Designing a minibinder against a bacterial oxidative damage protection protein

The binder covers two proline-containing loops and the neighboring helices on an oxidative damage protection protein from Pseudomonadota. This surface offers nonpolar patches to lie against, with charged and polar side chains close by.

The target sequence is: MHTKIMCQHLGSLQTRFDEPPYPGKIGKVVLQYISQEAWQLWLEEQTKLINENRLSPLEHDDRKQLEQKLIHYLGLAGYLDEIQQK

The starting binder, 93 residues long, is: SEEEFDKAIDEFLEDEEFQEALEKLANGDDDDDRDEFIKVLDKHLKRLVRAAGGKSHRYLNRLVNRVKKHFHGPYKHFVTTIVKDIFRFLANQ

All structures and effects described here come from computational prediction, and none has been measured.

At the start, the binder's third helix faces target H60, R63, K64 and E67, while its fifth helix spans the target loops around P23 and P57. Mutations always name binder residues. Each mutant is built from, and compared with, the best design so far, called the reference.

Binder G73 grazes target E19, and binder F89 rests on target S56, P57 and L58. What is your call on G73K/F89L: keep, cut, or indifferent?

Result: Cut; predicted binding worsens. The lysine adds little contact, the leucine misses target S56, and binder D85 loses its hydrogen bond to target Q46. Shrinking residue 89 may be the cost, though the pair cannot establish that.

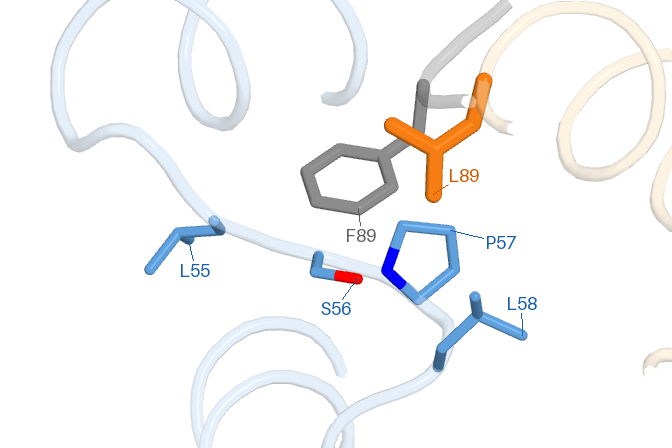
F89L beside target L55 to L58, with the old side chain gray, the new one orange and target residues blue. Each close-up shows one of several predicted models, with close polar atoms joined by dashes; some don't hold up in repeat predictions, and the text doesn't count them.

Binder Y75 lies against target Y22 and P23, across the site from binder F89. Does Y75E/F89W reduce affinity for the target?

Result: Yes, it reduces predicted affinity. The tryptophan extends to target I50 and L55 and hydrogen bonds to S56, but the glutamate makes no lasting contact, and binder H77 leaves target F17. These losses may outweigh whatever the larger ring offers.

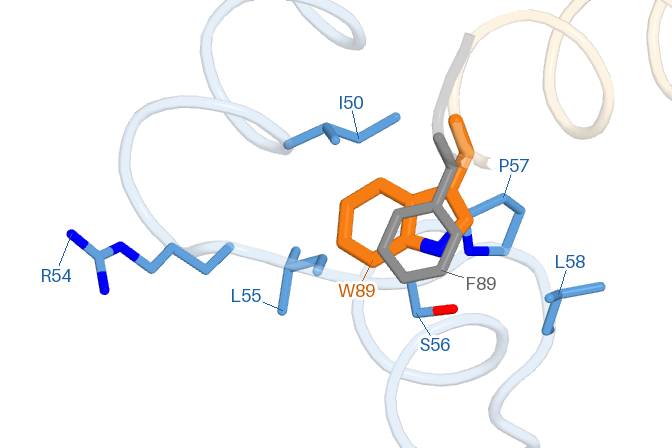
F89W with target I50 and R54 to L58.

Now take F89L alone, replacing the ring that covers target S56 to L58. Is it worth synthesizing if the goal is tighter binding?

Result: No, it is predicted to bind worse. Leucine touches the same target residues, so the contacts alone do not explain the loss. A broad, flat ring probably fits this loop better than a branched chain.

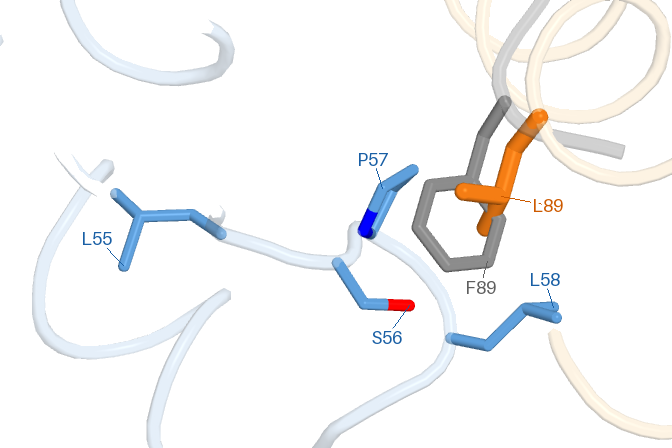
F89L against the target loop from L55 to L58.

Binder R34 forms a salt bridge with target E67 and a hydrogen bond with target Y22, which binder Y75 also touches. Keep, cut, or indifferent for R34H/Y75V?

Result: Cut; modelled binding weakens. Histidine only brushes target R63, and valine finds no steady partner. Both replacements seem too short for the old contacts, and histidine largely lacks arginine's charge.

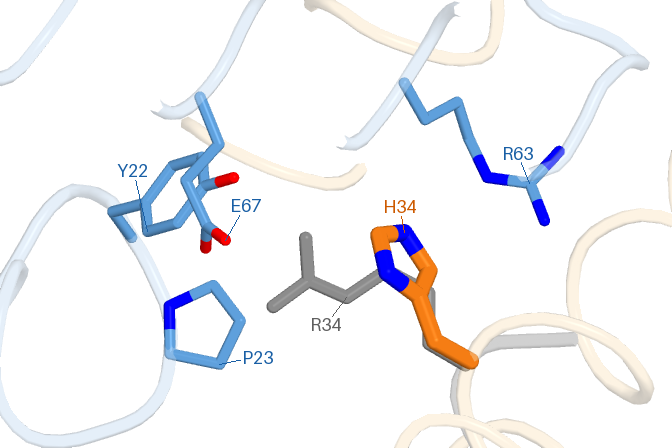
R34H among target Y22, P23, R63 and E67.

F89Q puts an amide where the phenyl ring meets target S56, P57 and L58. Does it lower affinity?

Result: Yes, computed affinity falls. Glutamine hydrogen bonds to target S56 but gives up P57 and L58. The polar bond apparently cannot repay the lost nonpolar packing.

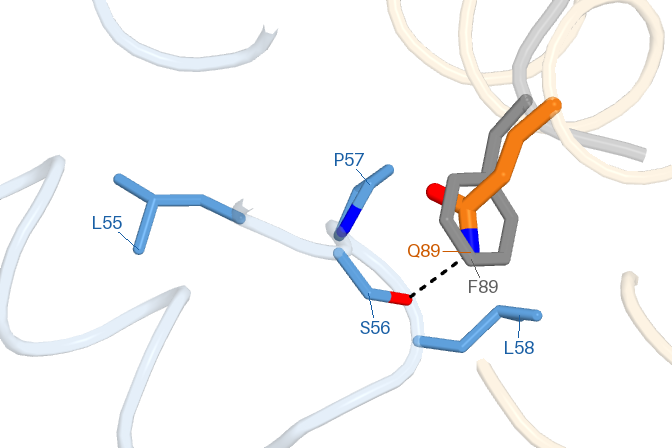
F89Q alongside target L55 to L58.

Binder D35 hydrogen bonds to target H60 and pairs with the charge of R63, while binder I82 just reaches target P57. Is D35L/I82L worth making for tighter binding?

Result: No, it is expected to bind far worse. Binder L35 merely skims target R63, binder L82 has no stable contact, and binder R34 loses its bond to target Y22. Removing an acid beside an arginine is a plausible cause, but either mutation could contribute.

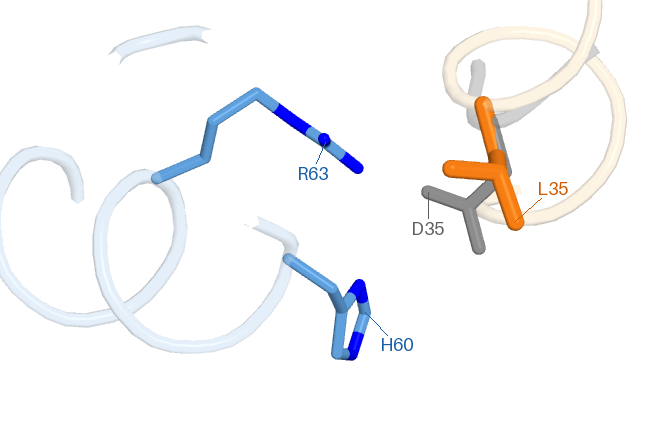
D35L facing target H60 and R63.

Binder D42 leans on target L58, and binder Y75 on target Y22 and P23. How would you call D42I/Y75E: keep, cut, or indifferent?

Result: Cut; predicted binding is much worse. The binder can no longer be placed reliably on the target, so there are no trustworthy new contacts to explain the drop.

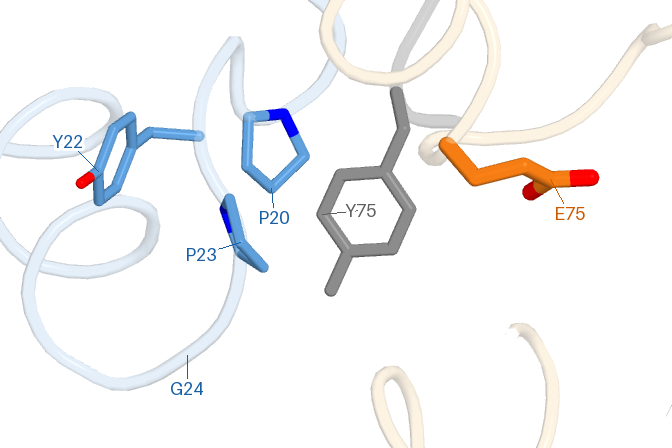
Y75E with target P20, Y22, P23 and G24.

Binder F78 also sits on target Y22 and P23, while G73, in a binder loop, scarcely meets target E19. Does G73Y/F78I reduce affinity?

Result: Yes, modelled affinity drops. The tyrosine settles against target E19, the isoleucine adds target P21, and hydrogen bonds form to target D18 and E19. However, binder Y75 leaves target Y22 and P23, and binder I86 leaves target P57. The new contacts may come at the expense of better ones.

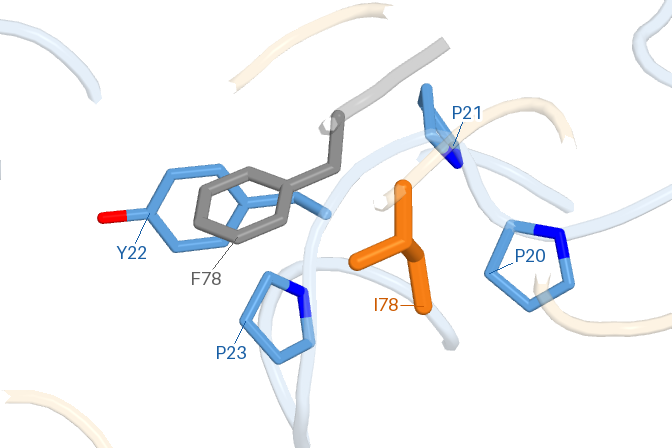
F78I over target P20 to P23.

Binder D31 touches target H60 and forms a salt bridge with K64, and binder I86 covers target P57 and L58. Would you synthesize D31E/I86L to get tighter binding?

Result: No, the prediction is weaker binding. Glutamate preserves the aspartate's contacts, but leucine loses target L58, and binder Y75 slips off target Y22. Side-chain branching at position 86 may matter, although it is not tested alone.

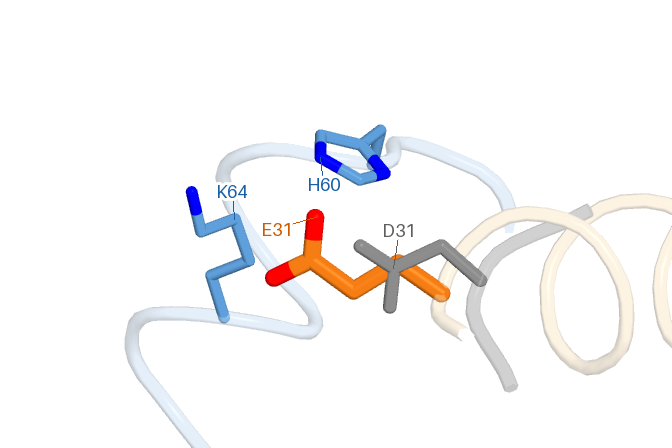
D31E near target H60 and K64.

D31H replaces that same aspartate, the partner of target H60 and K64. Keep, cut, or indifferent?

Result: Indifferent; predicted binding is about flat, and the mutation is not carried forward. Histidine stays against target H60 without the salt bridge to K64, suggesting that this charge pair contributes little.

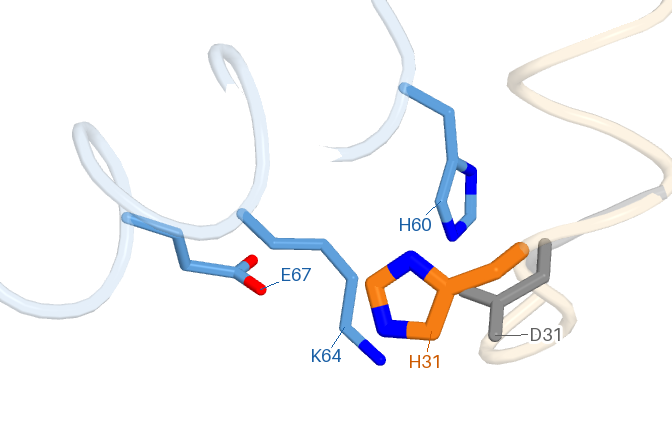
D31H with target H60, K64 and E67.

Return to binder D42, on target L58, and binder Y75, on target Y22 and P23. Does D42M/Y75E cost affinity?

Result: Yes, predicted affinity falls sharply. No dependable bound arrangement emerges, so contacts cannot tell us why. Y75E fares worse with either nonpolar replacement at position 42 than with F89W, which hints that the aspartate is useful.

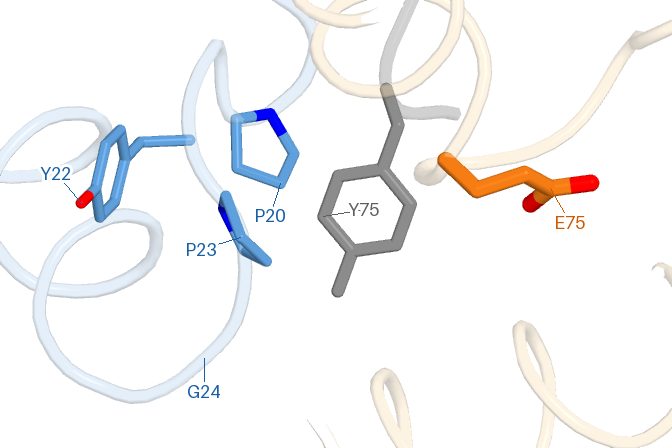
Y75E beside target P20 and Y22 to G24.

Binder I86 nestles against target P57 and L58. Is I86F worth synthesizing for a tighter complex?

Result: No, it is predicted to bind far worse. The binder's placement becomes uncertain, leaving no contacts to interpret. Perhaps the ring is too bulky for the space between binder helix and target loop.

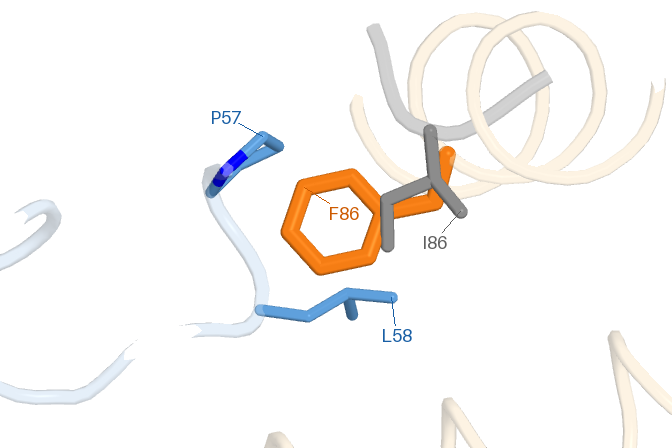
I86F next to target P57 and L58.

Binder K76 lightly touches target E19, and its neighbor Y75 covers target Y22 and P23. Your call on Y75E/K76R: keep, cut, or indifferent?

Result: Cut; computed binding worsens. Neither new side chain holds on to the target, although binder P74 now meets target E19. Lost tyrosine packing is a likely contributor.

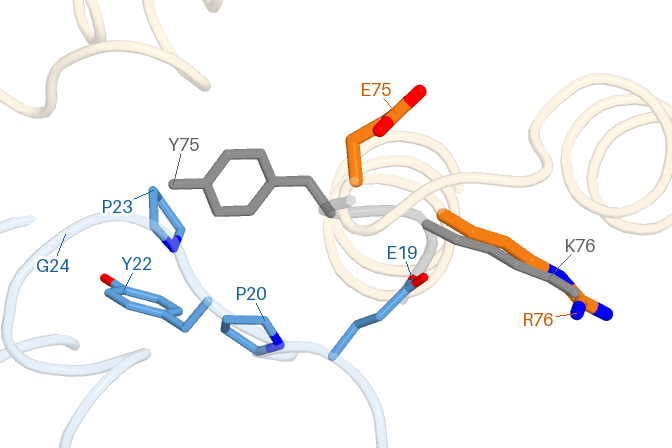
Y75E/K76R with target E19, P20 and Y22 to G24.

Binder L25, in the second helix, hardly reaches target P23, and binder F89 lies on target S56 to L58. Does L25A/F89W reduce affinity?

Result: No, it raises predicted affinity, and this mutant replaces the starting design as the reference. Tryptophan keeps the old contacts, adds target I50, R54 and L55, and hydrogen bonds to S56. Alanine still only grazes target P23, but that region rearranges. Binder D29 bonds to the backbone of target K25, binder R34 trades its bond to target Y22 for packing against P23, and binder Y75 leaves both. The larger ring is an appealing explanation, yet neither mutation is tested alone.

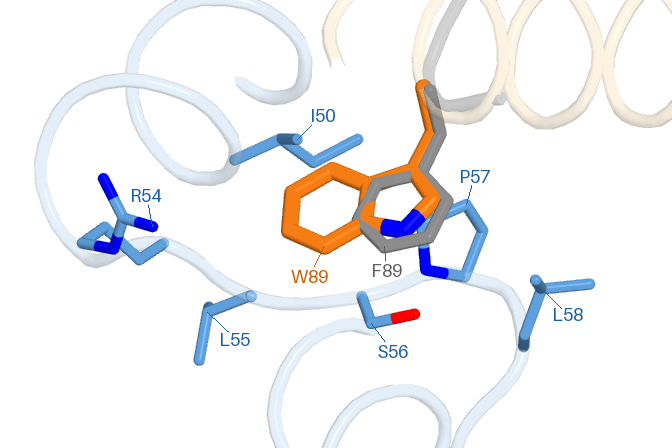
F89W among target I50 and R54 to L58.

In this reference, binder A26 has only glancing contact with target P23 and G24, as does binder T81 with target L43 and Q46. Is A26R/T81A worth making for tighter binding?

Result: No, it is expected to bind worse. Arginine remains peripheral, while alanine rests on target L43. Binder F78 gains target Y22, and binder R34 loses target P23. These mixed changes do not clearly explain the outcome.

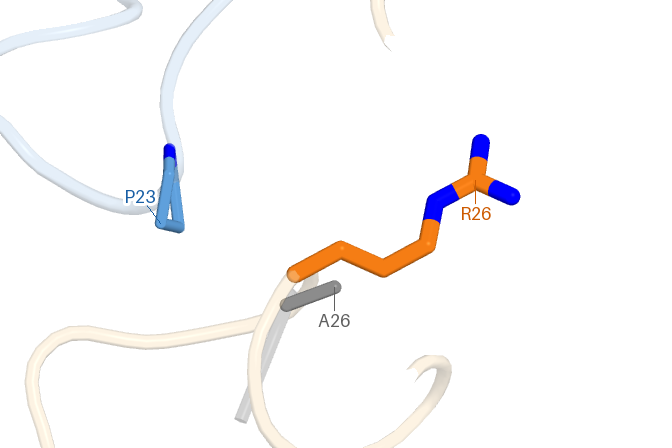
A26R beside target P23.

Binder I82 skims target P57, and binder R88 skims target T47. Keep, cut, or indifferent for I82F/R88T?

Result: Cut; modelled binding worsens greatly. Neither replacement keeps a steady contact, but such faint losses hardly explain so large a drop. One possibility is that isoleucine 82 supports the binder's own helix packing.

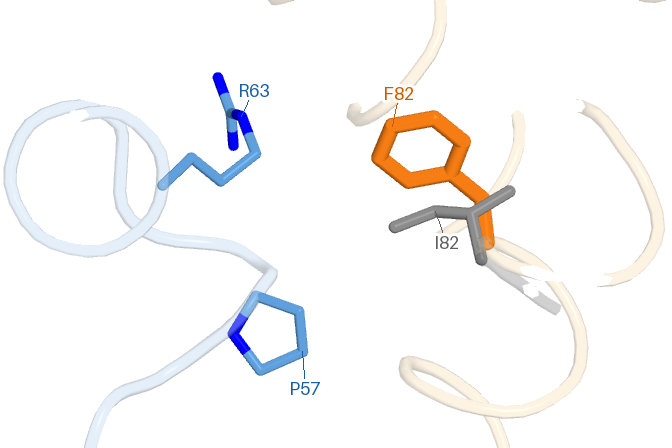
I82F with target P57 and R63.

Binder D85 hydrogen bonds to target Q46 and lies against P57. Does D85N reduce affinity?

Result: No, predicted affinity rises, and this mutant becomes the reference. Asparagine retains both contacts and adds target I50, while binder L90 now meets target L58. A neutral amide is probably easier to bury beside these nonpolar residues than a charged carboxylate, and it can still hydrogen bond.

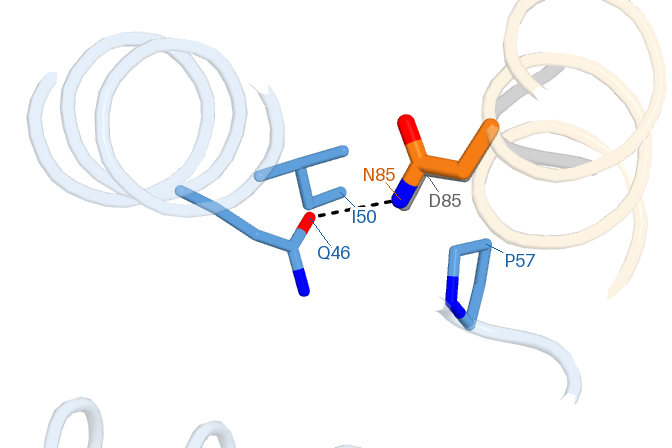
D85N among target Q46, I50 and P57.

The best design overall is L25A/F89W/D85N, with a confidently modelled interface and far better predicted binding than the start.

Its sequence is: SEEEFDKAIDEFLEDEEFQEALEKAANGDDDDDRDEFIKVLDKHLKRLVRAAGGKSHRYLNRLVNRVKKHFHGPYKHFVTTIVKNIFRWLANQ

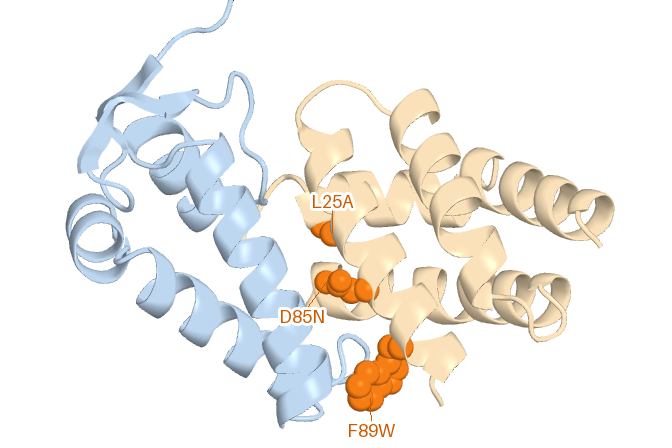
The whole final complex, with the target pale blue, the binder pale orange and the side chains changed by L25A/F89W/D85N as orange spheres.

So what does this target want from a binder? Around target I50, P57 and L58, the predictions favor a broad aromatic at binder position 89, with tryptophan succeeding alongside alanine at 25. They also favor isoleucine at 86 and a neutral hydrogen bonder at 85, while binder I38, D42 and L90 help cover target L58. Leucine or glutamine at 89 and phenylalanine at 86 are disfavored even as single changes.

At the charged patch, the favored design pairs binder D35 with target H60 and R63, and binder R34 with target E67, whereas the charge at binder position 31 appears dispensable. The rings of binder H77 and F78 cover target F17, P21 and P23.

With less certainty, because the evidence comes from paired mutations, the predictions favor leaving binder D42, Y75 and I82 alone, even though the last two make little or no target contact in the best design.